# Changes to a nanobody against a Pseudomonadota response regulator

The target was a response regulator from Pseudomonadota, possibly a single domain of it: MIKNHFIIAIVDDDIRLLESMEDLLESAGYNVCCYHSAVSLLRKGMSDIDLIITDISMPEMDGFELMKIVRRISPKTPVFLITGRHEIADQRRAQEVSYLFRKPFDEKELLTAIGKVLHEHLEED

The starting nanobody (VHH), numbered sequentially along its chain like the target, was: EVQLQASGGGLVQAGGSLRLSCAASRSIDDVVIAGWYRQAPGKQRELVASILISGGTKYPDSVKGRFAISRDNAENTVYLQMNSLKPEDTAVYYCNTLYLSLEEFWGQGTQVTVSS

Predicted complex (target, then binder):
């Protein structure tokens, strides 16, 4: 297994999804930190995190709200949003972000997007 | 409603120190980010220090090593220690808090004047 130095935070109140996502990303060579809520991520801190993957529908603070705070705190940290919903409101808000994935997501598509963002961040400004 | 009372400004000679205080009328336990900003006449307001709920701090290069932000959740107060002050630090200083609720509040400002 090839291990890299990137750290990916996964934020979802569904423990089963956290575990399956952790397994997928670790098998791809990423380091993973799991958080059961957006607030727990913010309280622990984000200083070493290279990418955040968050569910949209979460209690207390949803994924769009978390993304707004991340843009304020760490504007260069990319945020991927995951949804199990196809509601028009989610799609409209999501068109303002680059990376939205619907459950059940294609594992190859997700890993390709992660690799693009983390390995091509040389072009980010 | 949260009120932020900024105080501690004044006139100081170059090389001197001041400590600014921002007292909140509500608990700051859930403040996700608190900051100090400054604005000199004719200039844009700029961030000079921020502190996160996690304890992480950030400073622009113009004040790094001279200014230190801290928060005391027990006293509902955010502080800015300003050392080695320069005339270019002269400005009105404003404190700001963003709560986990996404509510954002600003203090009235306190004048800092550094004479040469």
């Amino acid at each position: 297994m090839i291990k890299n130095h990137f750290i990916i935070a996964i934020v979802d109140d569904d423990i089963r999804l956290l575990e399956s996502m952790e397994d997928l990303l670790e098998s791809a060579g990423y380091n993973v930190c799991c958080y059961h809520s957006a607030v727990s991520l913010l309280r622990k801190g984000m200083s070493d995190i290279d990418l955040i993957i968050t569910d949209i529908s979460m209690p207390e603070m949803d994924g769009f709200e978390l993304m707004k705070i991340v843009r304020r705190i760490s504007p260069k940290t990319p945020v991927f949003l995951i949804t199990g919903r196809h509601e028009i409101a989610d799609q409209r808000r999501a068109q303002e972000v680059s990376y939205l994935f619907r459950k059940p997501f294609d594992e190859k598509e997700l890993l390709t997007a992660i690799g693009k963002v983390l390995h091509e961040h040389l072009e980010e400004d | 409603e949260v009120q932020l009372q900024a105080s501690g400004g004044g006139l100081v000679q170059a090389g001197g120190s001041l400590r600014l205080s921002c007292a909140a009328s509500r608990s700051i336990d859930d403040v996700v980010i608190a900051g100090w900003y400054r604005q000199a006449p004719g200039k844009q307001r700029e961030l000079v220090a921020s502190i996160l709920i996690s304890g992480g701090t950030k400073y622009p290069d113009s004040v790094k090593g001279r200014f230190a932000i801290s928060r005391d959740n027990a006293e509902n107060t955010v502080y800015l220690q300003m050392n080695s002050l320069k005339p270019e630090d002269t400005a009105v200083y404003y404190c700001n808090t963003l709560y986990l609720s996404l509510e954002e509040f600003w203090g009235q400002g306190t004048q800092v004047t550094v004479s040469s």

All structures and binding effects described here were predicted by computation, and none was measured.

1. With the starting nanobody as the reference, the first variant was p.Val32Asp + p.Ser54Arg. The binder's Val32, in CDR1, lay against target Leu42 and Ile69, while Ser54, in CDR2, grazed target Leu42, Arg43, Lys44 and Gly45. The pair was computed to be highly unfavorable and was dropped. No reliable binding mode emerged. Either a carboxylate on a hydrophobic patch or an arginine beside two basic residues could have been responsible.

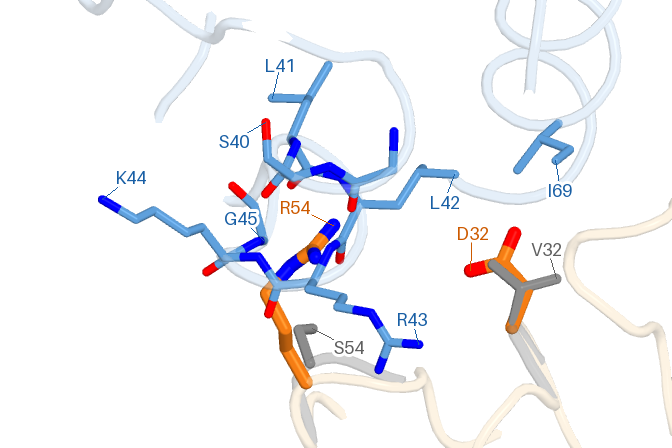
The p.Val32Asp + p.Ser54Arg variant laid onto the earlier design's pose near target Leu42, Arg43, Lys44 and Ile69, with old side chains gray, new ones orange and target residues blue. These views use one predicted model apiece and draw its polar contacts as dashes; the text counts only contacts that most of the models share.

2. The change p.Leu52Phe replaced a CDR2 leucine that rested on Ile73, in a target helix. It was expected to enhance affinity, and the variant became the reference. Phe52 met the same isoleucine. Its ring may have covered that nonpolar side chain better, although the unchanged partner left the reason open.

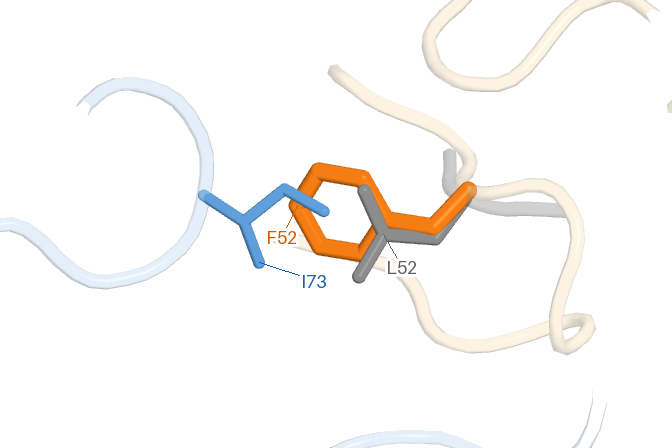
The p.Leu52Phe change beside target Ile73.

3. In CDR3, p.Glu104Asp shortened the side chain that formed a salt bridge with target Arg72. This was computed to be unfavorable, so Glu104 stayed. Asp104 still made the bridge, and the contacts alone did not explain the cost. Having one methylene fewer may have made the pairing less comfortable in this particular design.

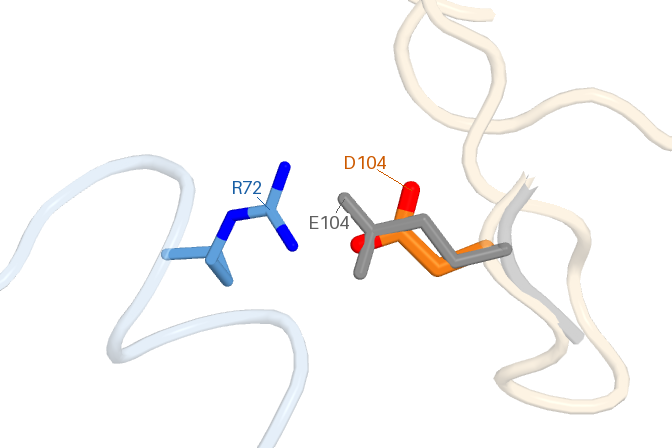
The p.Glu104Asp change beside target Arg72.

4. Next came p.Ser54Asn + p.Glu104Met, altering the serine that skimmed target residues 42 to 45 and the glutamate paired with target Arg72. The combination was expected to reduce affinity sharply, and the reference stood. The binder could not be placed with confidence. Methionine cannot form a salt bridge, which offered one explanation, but the larger side chain at 54 may also have mattered.

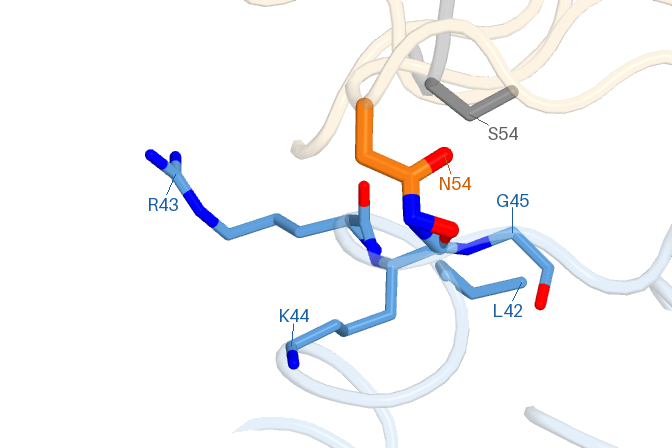
The p.Ser54Asn change near target Leu42, Arg43, Lys44 and Gly45.

5. In p.Ile33Phe + p.Ser54Gly, the CDR1 isoleucine being replaced had leaned on target Arg72 and Ile73, and Ser54 had made only its light contact. Computed to be strongly unfavorable, this variant was set aside. It gave no trustworthy complex. A phenyl ring might have crowded the target helix, or glycine might have loosened CDR2; the two effects could not be separated.

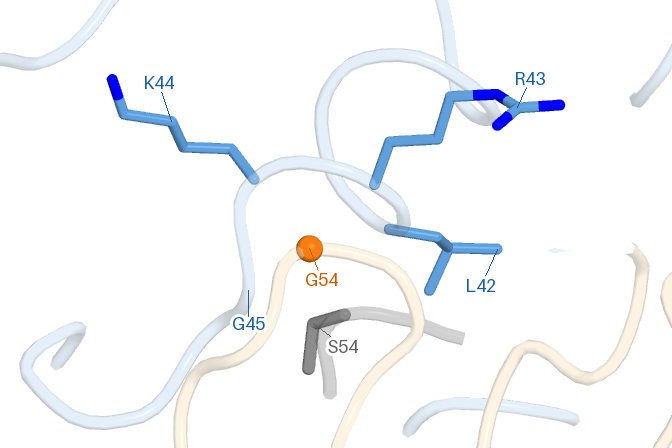
The p.Ser54Gly change near target residues Leu42 through Gly45.

6. Both changes in p.Phe52Leu + p.Ile53Leu fell in CDR2, where Phe52 touched target Ile73 and Ile53 sat against target Leu42 and Arg43. They were expected to reduce affinity greatly and were not kept. The binding mode became uncertain. Because Leu52 simply restored the starting residue, suspicion fell mainly on Leu53. Leucine is as hydrophobic as isoleucine but branches farther from the backbone, suggesting that shape mattered here.

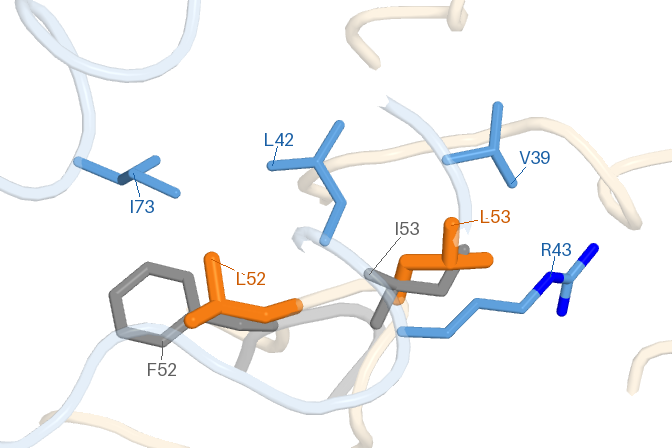
The p.Phe52Leu + p.Ile53Leu changes with target Val39, Leu42, Arg43 and Ile73.

7. The variant p.Ile53Lys + p.Leu100Tyr exchanged the isoleucine lying on target Leu42 and Arg43, along with a CDR3 leucine that contacted target Val39. The result was computed to be very unfavorable, leaving the reference in place. No dependable pose was found. Lysine would have brought positive charge toward Arg43, and tyrosine might have been too bulky beside Val39, but neither was tested alone.

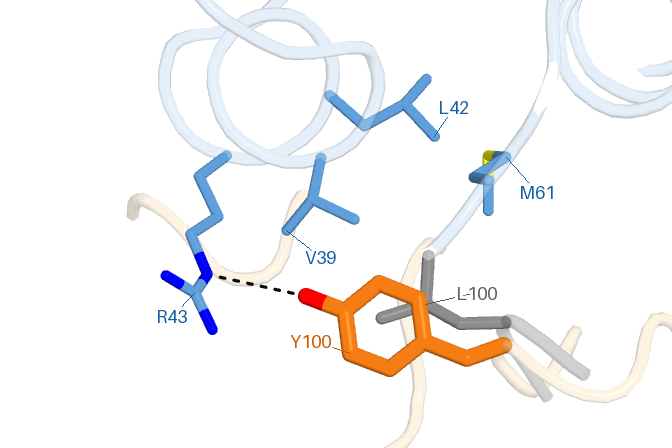
The p.Leu100Tyr change near target Val39, Leu42, Arg43 and Met61.

8. With p.Phe52Met + p.Leu102Pro, the changes fell on the ring touching target Ile73 and the CDR3 leucine nestled against target Glu65 and Ile69. Affinity was expected to fall steeply, and neither change was carried forward. The model did not settle on a convincing complex. Proline restricts the backbone and lacks leucine's reach, so it may have distorted CDR3, though a contribution from Met52 remained possible.

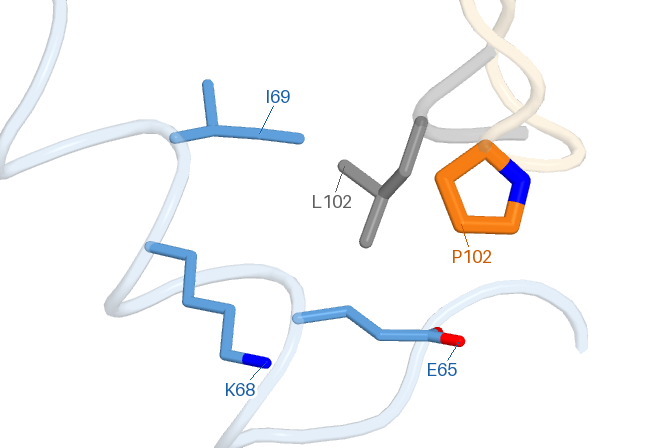
The p.Leu102Pro change near target Glu65, Lys68 and Ile69.

9. Two lightly engaged binder residues were replaced in p.Asp29Glu + p.Ser54Val. Asp29, in CDR1, only brushed target Arg43, and Ser54 did likewise along residues 42 to 45. The pair was computed to be markedly unfavorable and was discarded. The binder's position was unresolved, an effect that such slight original contacts did not explain. One of these residues may have helped to shape its own loop.

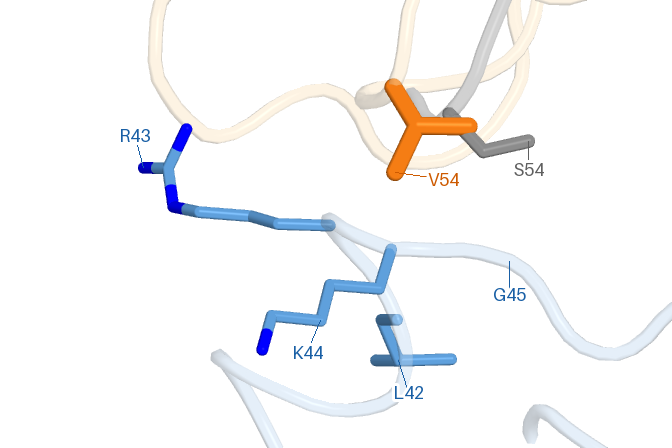
The p.Ser54Val change alongside target Leu42, Arg43, Lys44 and Gly45.

10. The combination p.Ser54Asn + p.Leu102Gly revisited the serine near target Lys44 and removed the side chain lying against target Glu65 and Ile69. It was expected to reduce affinity by a wide margin, so the reference held. Again, no credible pose resulted. Lost hydrophobic contact at 102 was a plausible cause, but Asn54 had also been present in variant 4, which fared similarly.

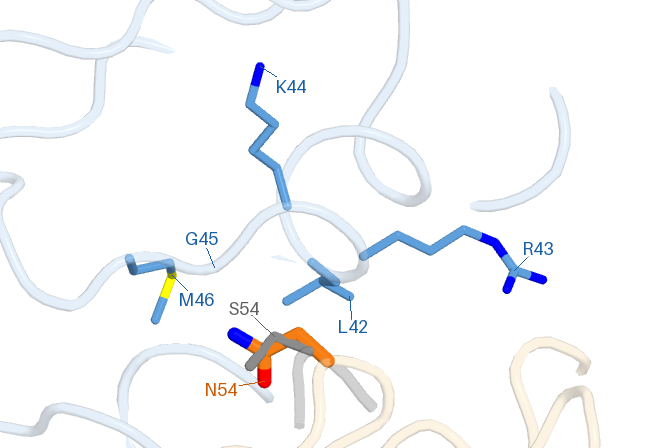
The p.Ser54Asn change near target residues Leu42 through Met46.

11. Here p.Ser54Arg was made alone, at the serine bordering target Leu42 through Gly45. This single change was computed to be highly unfavorable, and Ser54 was retained. It sufficed to leave the binder without a well-defined placement. Repulsion from target Arg43 and Lys44 was conceivable, but charge could not cover the variants containing asparagine, glycine or valine. A need for serine's small, polar side chain would fit them all, although those variants carried second changes.

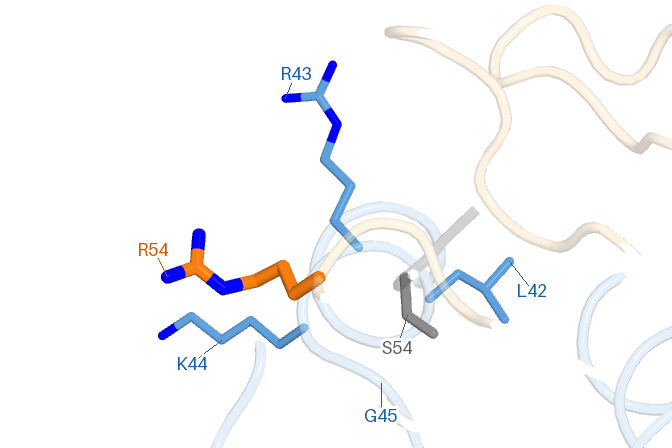
The p.Ser54Arg change facing target Leu42, Arg43, Lys44 and Gly45.

12. The CDR2 pair p.Phe52Glu + p.Gly56Thr replaced the ring on target Ile73 and a glycine with no consistent target partner. Together they were expected to enhance affinity greatly, and this variant became the reference. Glu52 still lay against Ile73, presumably through its methylene groups, while Thr56 made no lasting contact. Elsewhere, the binder's framework Tyr37 and CDR3 Asn96 gained hydrogen bonds to target Arg72, the latter restoring one seen in the starting design. Glutamate may have suited this basic surface, or threonine may have steadied the loop; neither could be credited alone.

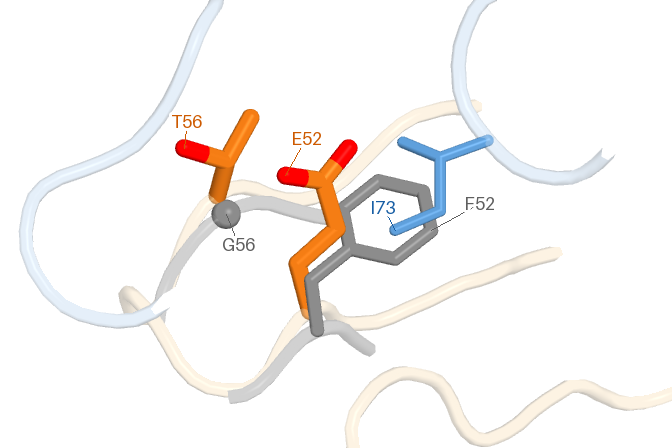
The p.Phe52Glu + p.Gly56Thr changes, shown with target Ile73.

13. On that reference, p.Val32Glu replaced the CDR1 valine seated against target Leu42 and Ile69. The change was computed to be strongly unfavorable and was not adopted. Glu32 touched the same two residues, but the binder's Tyr37 lost its hydrogen bond to target Arg72. The likely cost was holding a carboxylate against nonpolar side chains, away from water and without a compensating partner. That reading also fitted Asp32 in variant 1.

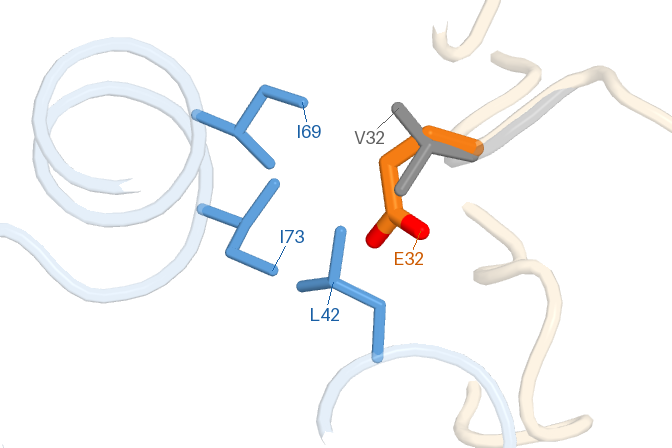
The p.Val32Glu change near target Leu42, Ile69 and Ile73.

14. The change p.Glu52Ala trimmed the side chain resting on target Ile73 to a methyl group. Affinity was expected to drop substantially, so Glu52 remained. Ala52 had no persistent target contact, and the binder moved on the surface. Its Val32 lost target Leu42, its Ile33 lost Ile73, and its Tyr37 no longer bonded to Arg72. Leucine, phenylalanine and glutamate had all been able to reach Ile73, suggesting that a long enough side chain helped to position the whole binder.

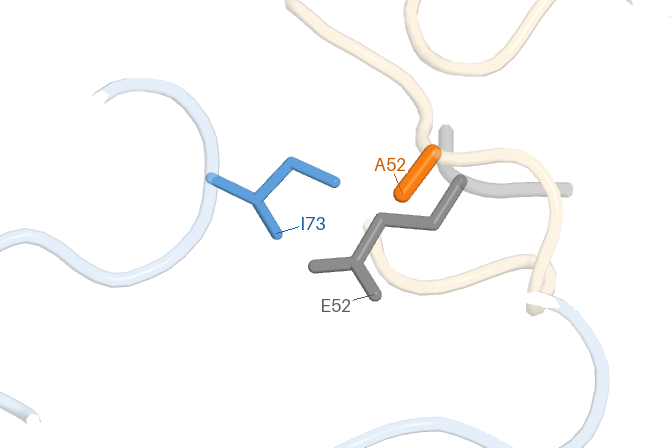
The p.Glu52Ala change beside target Ile73.

15. The shortening p.Glu104Asp was repeated on the current reference, where Glu104 still paired with target Arg72. This time it was computed to be roughly neutral, and the reference was kept. Asp104 preserved the salt bridge, while the binder's Tyr37 lost its hydrogen bond to the same arginine. Taken with variant 3, this suggested that either acid could make the bridge, at a cost for aspartate that depended on the surrounding design. It also implied that the Tyr37 bond was not decisive by itself.

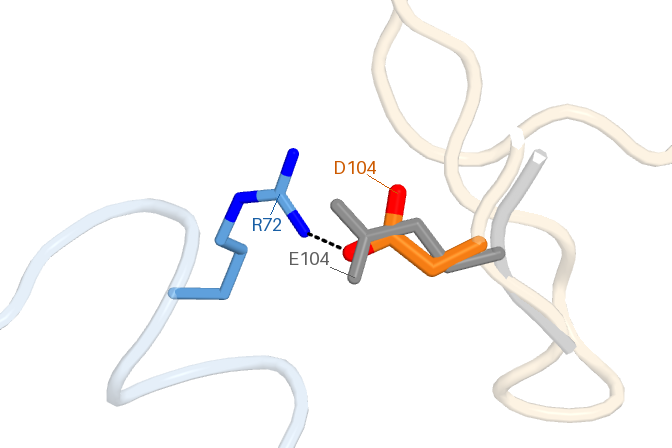
The p.Glu104Asp change with target Arg72.

16. Made alone, p.Leu102Gly removed the CDR3 side chain that met target Glu65 and Ile69. It was expected to reduce affinity, and Leu102 stayed. Gly102 kept no regular contact with the target, and the binder's CDR2 Lys58 lost its hydrogen bond to the backbone of target Ile73. Leucine had probably helped by covering nonpolar surface on this helix. The cost was smaller than in variant 10, though that variant had both Asn54 and a different reference.

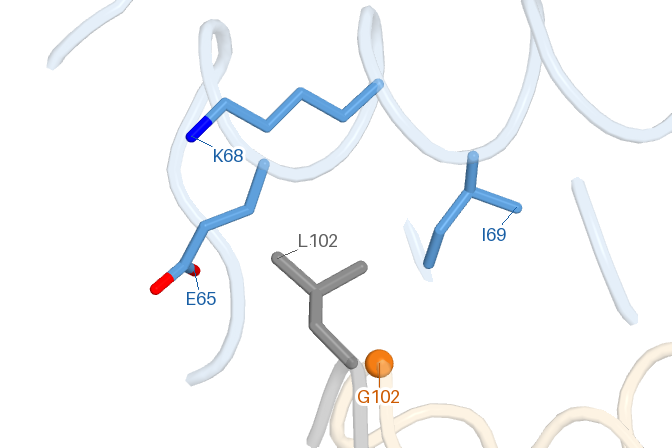
The p.Leu102Gly change near target Glu65, Lys68 and Ile69.

17. In p.Ile53Met + p.Leu102Val, hydrophobic residues were exchanged for others: Ile53 had contacted target Leu42 and Arg43, and Leu102 target Glu65 and Ile69. The pair was computed to be unfavorable and was not retained. Met53 touched Arg43 but no longer Leu42, while Val102 kept both partners and added target Lys68. The binder also lost the salt bridge from its Asp30 to target Arg43 and the bond from its Lys58 to the Ile73 backbone. Altered shapes may have disturbed the fit, but neither change could be singled out.

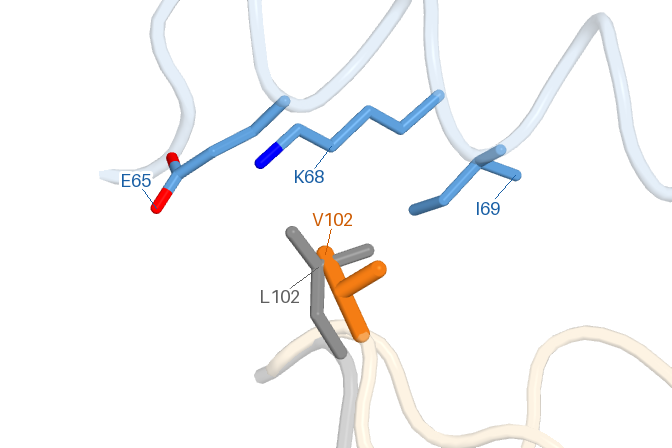
The p.Leu102Val change beside target Glu65, Lys68 and Ile69.

The best design overall was variant 12, which differed from the start by p.Leu52Glu + p.Gly56Thr. It had a confidently modelled interface and was expected to bind far more strongly than the starting nanobody. Its sequence was: EVQLQASGGGLVQAGGSLRLSCAASRSIDDVVIAGWYRQAPGKQRELVASIEISGTTKYPDSVKGRFAISRDNAENTVYLQMNSLKPEDTAVYYCNTLYLSLEEFWGQGTQVTVSS

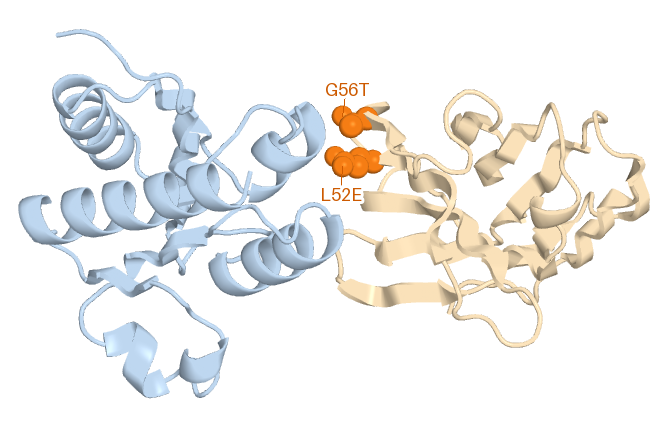
The whole final complex, with the target pale blue, the binder pale orange and the side chains that differ from the start as orange spheres.

The predictions favored a binder that covered the target's nonpolar helical surface with well-fitted aliphatic side chains. Binder Val32 lay against target Leu42 and Ile69, Ile53 against Leu42 and Arg43, and Leu102 against Glu65 and Ile69. Binder Ile33 and Leu100 met target Ile73 and Met61, respectively. Position 52 appeared to need enough length to reach Ile73, and the best predicted combination was glutamate there with threonine at 56.

Acidic and hydrogen-bonding partners met the target's arginines. Arg43 paired with binder Asp30, while Arg72 formed a salt bridge with Glu104, hydrogen-bonded to Tyr37 and Asn96, and touched Leu98. Glutamate was the safer acid at 104, since aspartate was at best its equal. Binder Lys58 added a hydrogen bond to the target backbone at Ile73.

The predictions argued most directly against an acid at binder position 32, alanine at 52, arginine at 54 and glycine at 102. With less certainty, because the evidence came largely from paired changes, they favored keeping Ile53 and Ser54 exactly as they were, even though the serine made so little contact with the target.